# Reading a Helical-Repeat Surface: A Nanobody at a Terminal Phenylalanine

The chain shown for this target ends in an exposed-loop phenylalanine, a large aromatic side chain that a binder can cover. Beside it lies a helical surface of mostly nonpolar residues with a few polar and charged ones among them. The target is a HEAT repeat domain-containing protein from Providencia, and the sequence may be one domain of it. The binder is a nanobody. Nothing here was tested in a laboratory: structures are computed, and each effect was called from how a structure prediction model scored the interface.

Target sequence: MENNIILTLIELTNRSNDDVKIAAITALGDYKATVEQQAAISRLLALCKDPNRDVAISAIRSLSKLSEFF

Starting binder sequence: QVQLVESGGGLVQAGGSLRLSCAVSGRTSSVKAVGWFRQAPGKEREFVATIFLRIGLPLYADSVKGRFTISRDTAKNMVFLQMNSLKIEDTALYYCAVDLRARVFGYDDENAYDYWGQGTQVTVSS

The two are predicted to dock like this:
């Protein structure tokens, strides 16, 4: 169940609209189950280097929230 | 205290494979990640790979991605580095190291690792 939500959110981080990307990144950080999806964590780490500052900041914040579950 | 013992190093021809082992003992429940670093003569120690033990997340240096695979056997407190398609440039002393704090942002920084092994030599010949 939660795996489908996490996979959908990962796909949404690939959209061209930065507001959609940021919403998906933020949502990934709010689901504890995200840490069980290696693809999600790898995507968030890549997004920390996004050329858009707001995307990068949101990825950093989401990974910080998730890091307590590592 | 945590103790680390590397094994599996040796001499291998370019294009060959080796598997390194890191046996972790002591207060193993405190260990959050195990990484591999390497140091060639006259060079700084560089990051190779790490694995976050609880979630099984592997992360790699770009120079080894696709050729090296890090894995874990939690029942045996072992971490492995499978090294395929070895190059002369992979020649180095390979160290395993443990991170007690799961530093996701500093995973490639040697200063994030709290305990280190003695190293195992890998020599790749032409």
């Amino acid at each position: 169940m939660e795996n489908n939500i996490i996979l959908t959110l990962i796909e949404l981080t690939n959209r061209s609209n930065d507001d959609v990307k940021i919403a998906a990144i933020t949502a990934l950080g709010d689901y504890k189950a995200t840490v069980e999806q290696q693809a999600a964590i790898s995507r968030l780490l890549a997004l920390c280097k996004d050329p858009n500052r707001d995307v990068a900041i949101s990825a950093i914040r989401s990974l910080s929230k998730l890091s307590e579950f590592f | 205290q945590v103790q680390l013992v590397e094994s599996g190093g040796g001499l291998v021809q370019a294009g060959g494979s080796l598997r390194l082992s890191c046996a972790v003992s002591g207060r193993t429940s405190s260990v959050k990640a195990v990484g591999w670093f390497r140091q060639a003569p006259g060079k700084e120690r560089e990051f190779v790979a790490t694995i976050f033990l609880r979630i099984g997340l592997p992360l790699y240096a770009d120079s080894v991605k696709g050729r090296f695979t890090i894995s874990r056997d939690t029942a045996k407190n072992m971490v492995f580095l499978q090294m395929n398609s070895l190059k002369i440039e992979d020649t180095a002393l390979y160290y395993c190291a443990v991170d007690l704090r799961a530093r996701v942002f500093g995973y490639d920084d040697e200063n994030a690792y709290d305990y280190w092994g003695q190293g195992t030599q890998v020599t790749v010949s032409s």

Residues are numbered sequentially along each chain, not by an antibody scheme. The terminal phenylalanine is target Phe70. In the starting model, binder CDR2 residues Phe52, Arg54 and Ile55 lay against it, with Arg54 also hydrogen-bonded to the backbone of target Phe69. Binder Gly56 made a backbone hydrogen bond to target Gln38, and Leu57 and Leu59 covered the helix from Gln38 to Leu45. From CDR3, binder Val104 met target Leu45 and Phe70, while Phe105 met Ile60 and Leu63. This design was the first baseline.

## 1. R54F + V104S

The candidate R54F + V104S ranked far worse than the baseline. Binder Arg54 had bonded to the backbone of target Phe69 and covered Phe70; Val104 had touched target Leu45 and Phe70. The new interface could not be modelled with confidence. Phenylalanine lacks arginine's charge and hydrogen-bonding ability, which may have contributed, but the two substitutions were not separated. The baseline stayed.

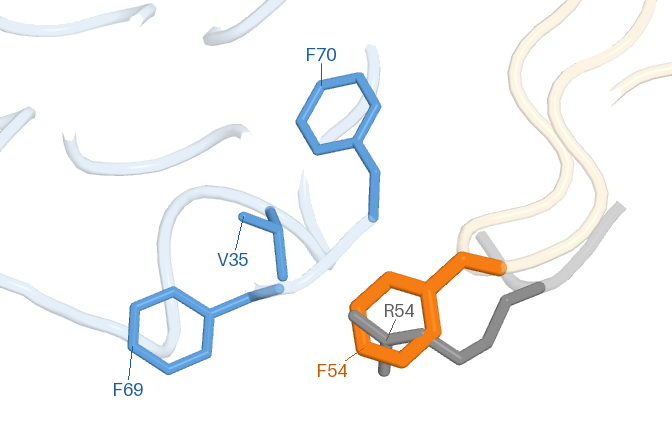
R54F laid onto the earlier pose, near target Val35, Phe69 and Phe70; the old side chain is gray, the new one orange and the target's residues blue. Each close-up shows one of several predicted models, with close polar atoms joined by dashes; the description keeps to bonds found in a majority of the models.

## 2. L57F + F105L

With L57F in CDR2 and F105L in CDR3, the complex was predicted to be more stable, and this candidate became the baseline. Binder Phe57 kept Leu57's contacts with target Gln38 and Ile41 and added Leu45. Leu105 kept Leu63 but exchanged Ile60 for Ser64. Elsewhere, binder Arg54 gained a salt bridge with target Glu36. The larger Phe57 side chain may have helped by covering more nonpolar surface, though the pair was judged only together.

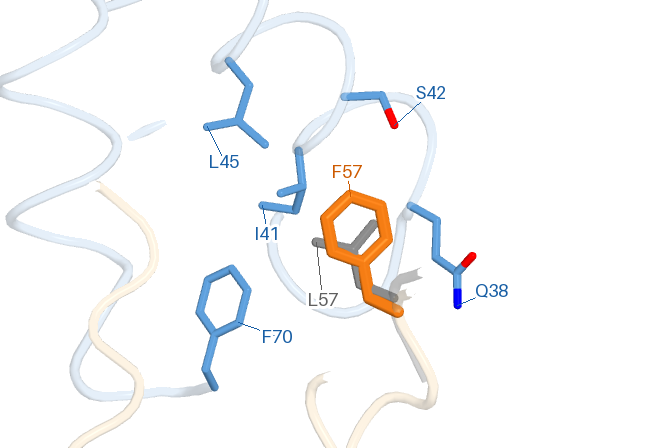
L57F beside target Gln38, Ile41, Ser42, Leu45 and Phe70.

## 3. P58R + G106N

P58R + G106N ranked better than the baseline and replaced it. The contacts offer little explanation. Binder Pro58 had made only a marginal contact with target Gln38, and Arg58 made no lasting one; position 106, in CDR3, had none before or after. Binder Val104 did gain contact with target Leu45, but nothing shows that this caused the improvement.

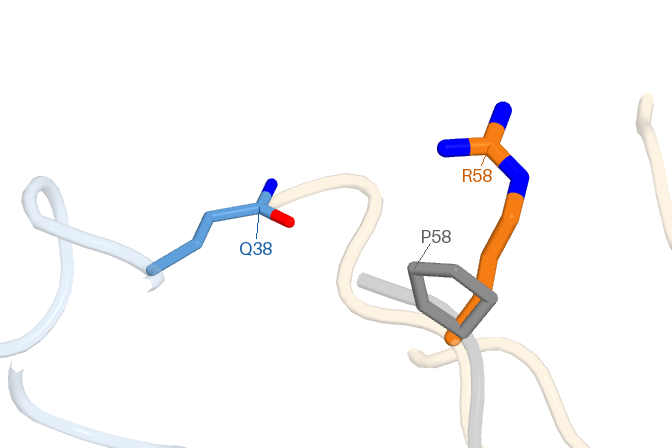
P58R near target Gln38.

## 4. F52D + R54S

Two CDR2 substitutions, F52D and R54S, were together predicted to weaken binding greatly, so the baseline was kept. Binder Phe52 had covered target Phe70. Arg54 had done the same while pairing with Glu36 and bonding to the backbone of Phe69. No dependable interface emerged for the replacements. An acidic Asp52 would suit a nonpolar ring poorly, and this may be part of the loss; R54S could equally be responsible.

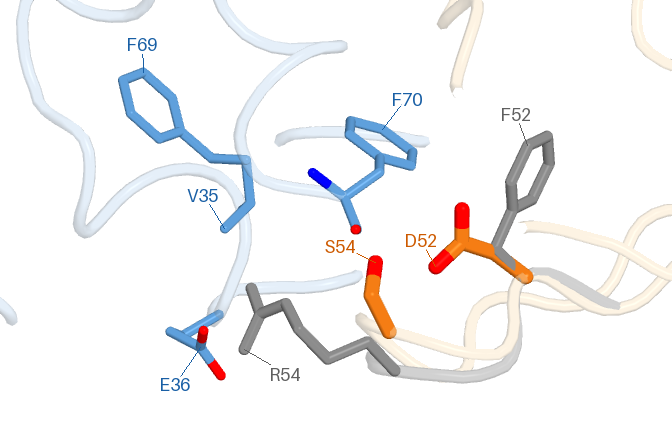
F52D and R54S laid onto the earlier pose, with target Val35, Glu36, Phe69 and Phe70.

## 5. F52M + G56L + L59W

The triple candidate F52M + G56L + L59W ranked far worse, leaving the baseline in place. In CDR2, binder Phe52 had rested on target Phe70, Gly56 had only grazed Gln38, and Leu59 had covered Leu45. All three replacements are nonpolar, so a loss of greasy character is not the obvious cause. Altered size and shape may have mattered, but the new contacts were too uncertain to read.

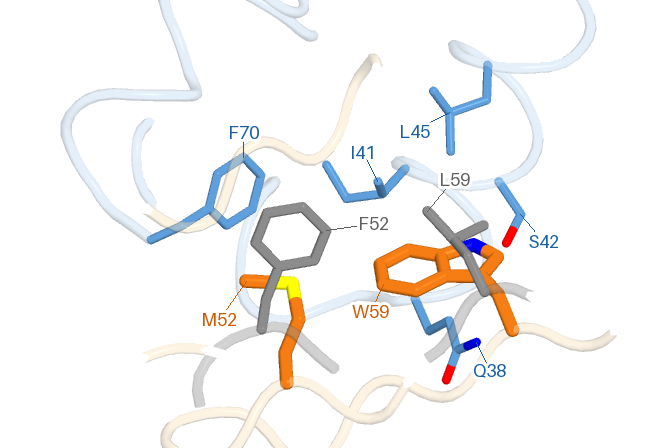
F52M and L59W near target Gln38, Ile41, Ser42, Leu45 and Phe70.

## 6. R54L + F57Y + V104I

R54L + F57Y + V104I was predicted to destabilize the complex severely, and the baseline stood. Here the new contacts could be read. Binder Leu54 still covered target Phe70 but lost both the salt bridge with Glu36 and the hydrogen bond to the Phe69 backbone. Tyr57 kept all of Phe57's contacts and added a hydrogen bond to Ser42. Ile104 kept Leu45 and Phe70 but lost Leu63. Loss of Arg54's polar interactions is a plausible contributor, since leucine carries no charge.

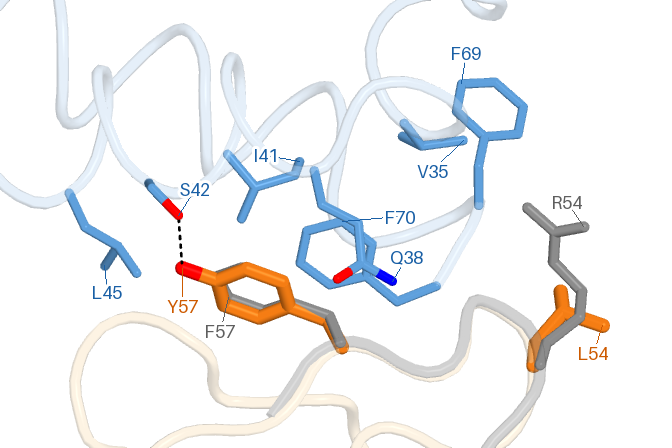
R54L and F57Y near target Val35, Gln38, Ile41, Ser42, Leu45, Phe69 and Phe70.

## 7. F57K + A102P

F57K in CDR2, joined by A102P in CDR3, ranked far worse than the baseline, which was retained. Binder Phe57 had covered target Gln38, Ile41 and Leu45, whereas Ala102 had made only slight contact with Ser67 and Phe70. The replacement contacts remained unresolved. A charged lysine is probably a poor substitute for phenylalanine beside Ile41 and Leu45, but the proline may also have done harm.

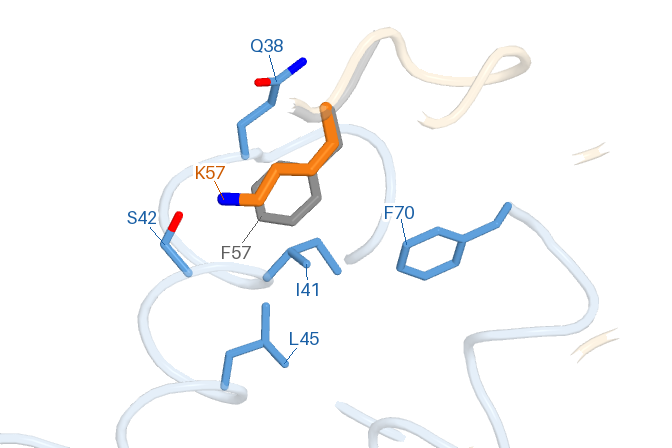
F57K laid onto the earlier pose, near target Gln38, Ile41, Ser42, Leu45 and Phe70.

## 8. R54N + L59Y

The candidate R54N + L59Y was predicted to bind much more weakly, and the baseline did not change. Binder Arg54 had joined target Glu36, the Phe69 backbone and Phe70; Leu59 had lain against Leu45. Neither new side chain could be placed reliably. Asparagine is polar but uncharged, so it cannot replace the salt bridge, a likely cost. The share due to L59Y is unknown.

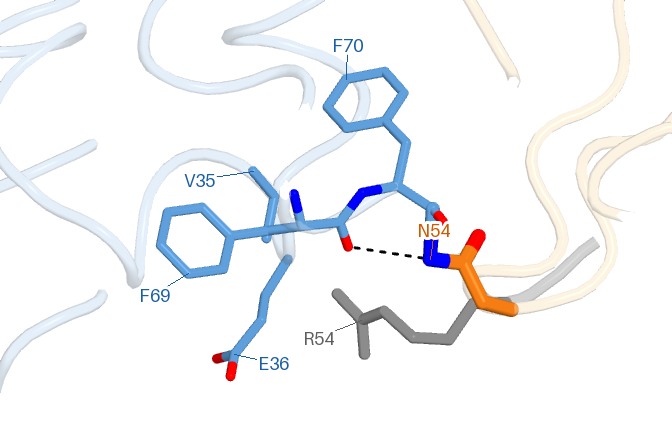
R54N near target Val35, Glu36, Phe69 and Phe70.

## 9. R54F + F57M

R54F returned, this time with F57M, and the candidate ranked far worse than the baseline, which remained. Binder Arg54 had supplied its polar contacts with target Glu36 and Phe69 as well as cover for Phe70. Phe57 had spanned Gln38, Ile41 and Leu45. The resulting interface was too uncertain to interpret. Losing the charge at position 54 may again have hurt, although F57M also removed an aromatic ring.

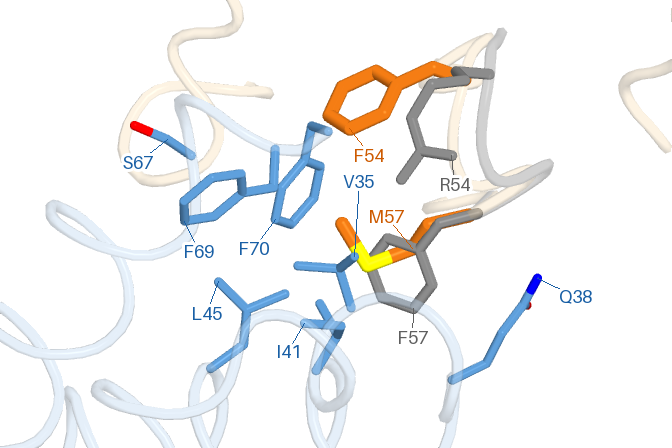
R54F and F57M laid onto the earlier pose, with target Val35, Gln38, Ile41, Leu45, Ser67, Phe69 and Phe70.

## 10. F57Y + L105D + Y107W

F57Y + L105D + Y107W was predicted to destabilize the complex greatly; the baseline was unchanged. Binder Phe57 had covered target Gln38, Ile41 and Leu45, Leu105 had met Ile60 and Leu63, and Tyr107 had lightly touched Leu45. Contacts after the change were unclear. Putting negatively charged Asp105 against two nonpolar target residues is a probable liability, but the trial did not isolate it.

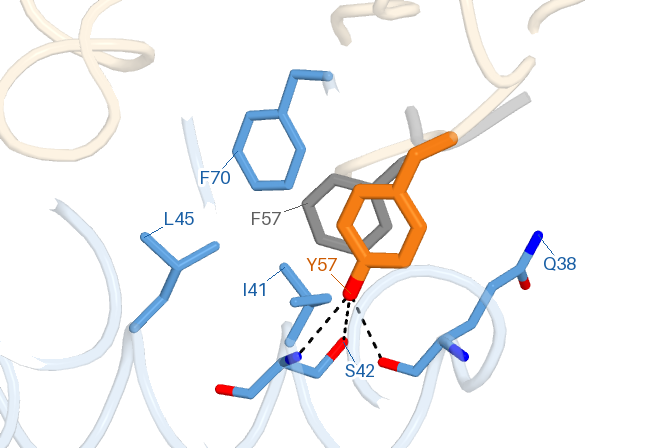
F57Y near target Gln38, Ile41, Ser42, Leu45 and Phe70.

## 11. V104I + Y107K

Two CDR3 substitutions, V104I and Y107K, made a candidate that ranked far worse, so the baseline carried on. Binder Ile104 kept target Leu45 and Phe70 but lost Leu63. Tyr107's faint contact with Leu45 disappeared with Lys107. In CDR2, unchanged Arg54 lost its salt bridge with Glu36 and unchanged Leu59 lost Leu45. The damage therefore reached beyond the substituted positions, but the contacts do not show which change began it.

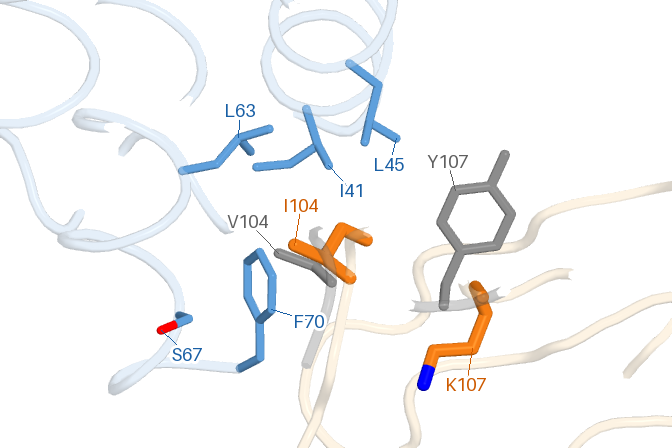
V104I and Y107K near target Ile41, Leu45, Leu63, Ser67 and Phe70.

## 12. V34T + V104I + D109S

V34T in CDR1, with V104I and D109S in CDR3, ranked better than the baseline and became the new one. Binder Ile104 preserved all of Val104's contacts, with target Leu45, Leu63 and Phe70. Positions 34 and 109 had no lasting target contact before or after. Isoleucine is slightly larger than valine and equally nonpolar, which may explain why it was accepted, but the contacts do not reveal the source of the gain.

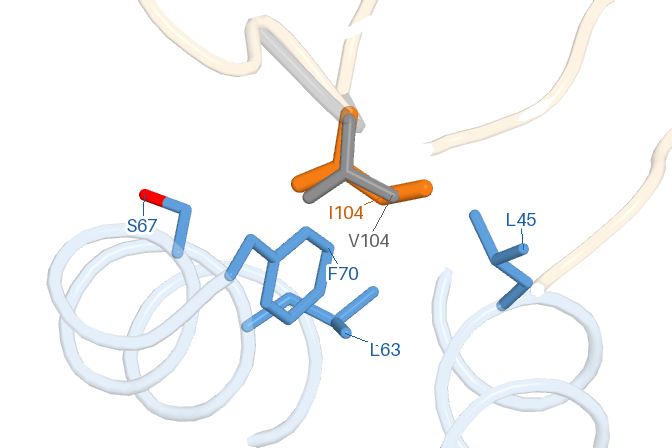
V104I near target Leu45, Leu63, Ser67 and Phe70.

## 13. I55N + F57Q

I55N + F57Q was predicted to weaken binding greatly, and the baseline held. Binder Ile55 had covered target Val35 and Phe70 while its backbone bonded to Gln38. Phe57 now spanned Gln38, Ile41, Ser42 and Leu45. The new arrangement was not modelled confidently. Both substitutions put polar side chains on largely nonpolar surface, a reasonable explanation for the drop, though not for how it divides between them.

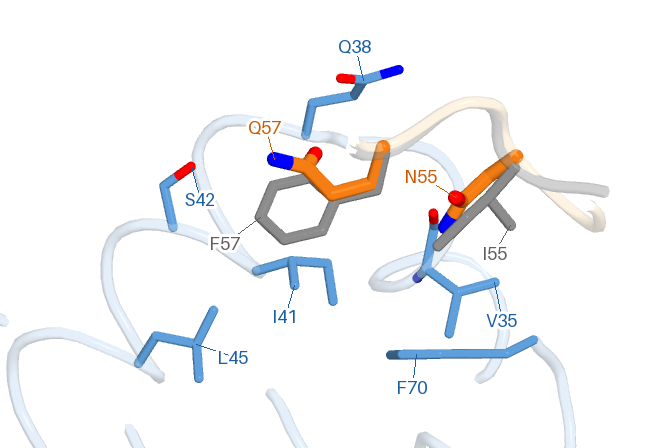
I55N and F57Q laid onto the earlier pose, near target Val35, Gln38, Ile41, Ser42, Leu45 and Phe70.

## 14. G56R + F57W

The neighboring substitutions G56R and F57W gave a candidate ranked far worse than the baseline, which was kept. Binder Gly56 had made a backbone hydrogen bond to target Gln38; Phe57 had covered Gln38, Ile41, Ser42 and Leu45. The new contacts could not be trusted. Both replacements are larger, so crowding is possible, and tryptophan shows that aromatic character did not rescue this pair.

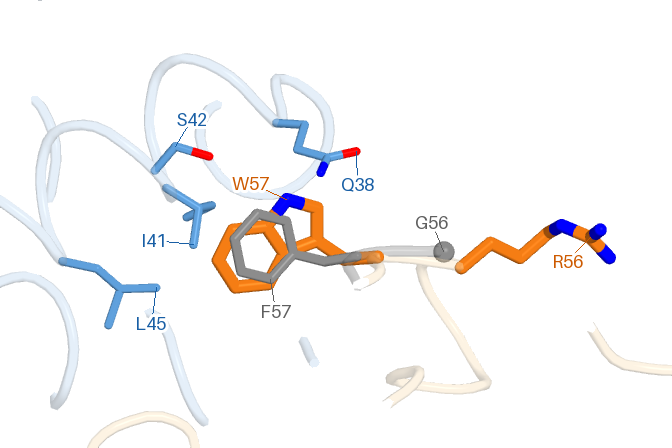
G56R and F57W near target Gln38, Ile41, Ser42 and Leu45.

## 15. F57L + L59D + I104W

F57L + L59D + I104W was predicted to destabilize the complex strongly, so the baseline remained. Binder Phe57 had spanned target Gln38 to Leu45, Leu59 had covered Leu45, and Ile104 had met Leu45, Leu63 and Phe70. No reliable replacement interface was found. Acidic Asp59 is a poor match for nonpolar Leu45 and may have contributed, alongside the other two changes.

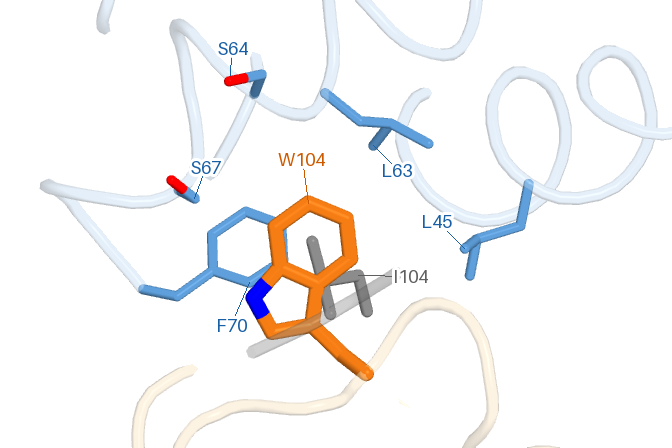
I104W near target Leu45, Leu63, Ser64, Ser67 and Phe70.

## 16. G56N + F57Y + A102H

The candidate G56N + F57Y + A102H ranked far worse, and the baseline was not replaced. Binder Gly56 had bonded through its backbone to target Gln38, Phe57 had covered the helix from Gln38 to Leu45, and Ala102 had rested on Phe70. The new contacts stayed unresolved. All three side chains grew and became more polar, which may have disturbed a close fit, but no single culprit can be named.

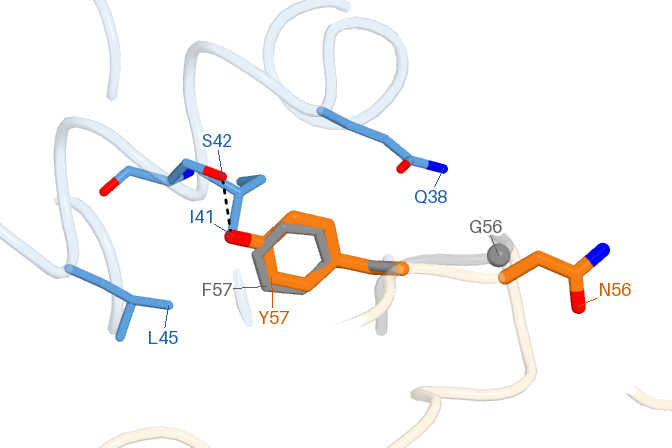
G56N and F57Y near target Gln38, Ile41, Ser42 and Leu45.

## 17. F52S + F57L

F52S + F57L was predicted to bind far more weakly than the baseline, which was retained. Binder Phe52 had covered target Phe70, and Phe57 had covered Gln38, Ile41, Ser42 and Leu45. The altered interface could not be settled. Small, polar Ser52 offers much less nonpolar surface to Phe70, a likely cost. Leu57 was present in the starting design, so its effect may depend on its surroundings.

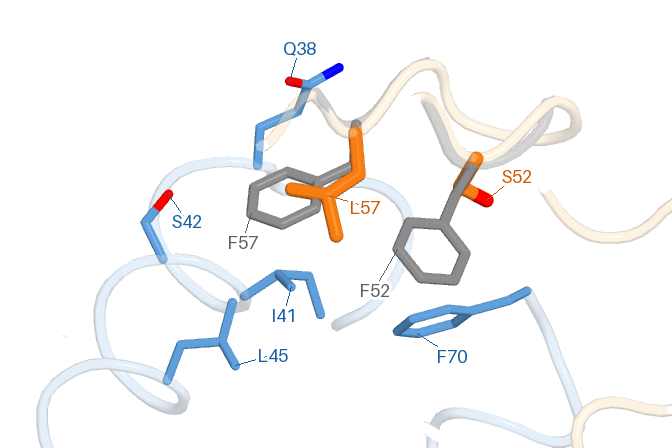
F52S and F57L laid onto the earlier pose, near target Gln38, Ile41, Ser42, Leu45 and Phe70.

## The resulting design

The overall best was the candidate from trial 12, carrying L57F, P58R, F105L, G106N, V34T, V104I and D109S. It ranked far better than the starting design, with a confidently predicted interface.

Final binder sequence: QVQLVESGGGLVQAGGSLRLSCAVSGRTSSVKATGWFRQAPGKEREFVATIFLRIGFRLYADSVKGRFTISRDTAKNMVFLQMNSLKIEDTALYYCAVDLRARILNYDSENAYDYWGQGTQVTVSS

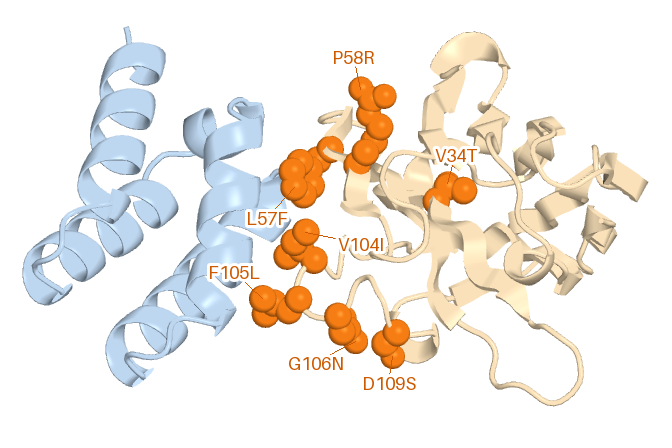
The whole final complex, with the target pale blue, the binder pale orange and the side chains that differ from the start shown as orange spheres.

## What this target wants from a binder

The predictions favor a nonpolar CDR2 surface with one positive charge. Binder Arg54 covers target Phe70, pairs with Glu36 and bonds to the backbone of Phe69 and Phe70. Phenylalanine, serine, leucine and asparagine there all accompanied large losses, always beside other substitutions. Keeping arginine is the favored choice.

Phenylalanine is favored at binder position 52, against target Phe70, and at 57, along Gln38, Ile41, Ser42 and Leu45. No tested replacement of either succeeded, though none was tested alone. Tyrosine and tryptophan at 57 also failed in company, so being aromatic may not suffice. Ile55 and Leu59 supply further nonpolar cover, and Gly56 is best left small; the evidence on these three is likewise combined.

In CDR3, the predictions favor a medium-sized nonpolar side chain at 104, facing target Leu45, Leu63 and Phe70. Isoleucine appeared in both better and worse candidates, so its neighbors matter. Leucine at 105 suits Ile60 and Leu63, while small Ala102 sits acceptably beside Phe70.

What to avoid, on this evidence, is acidic or polar side chains facing the nonpolar patches, and bulky replacements at positions that already fit. Substitutions away from the contacts can accompany gains too, as at 34, 58, 106 and 109, but their individual effects remain unknown.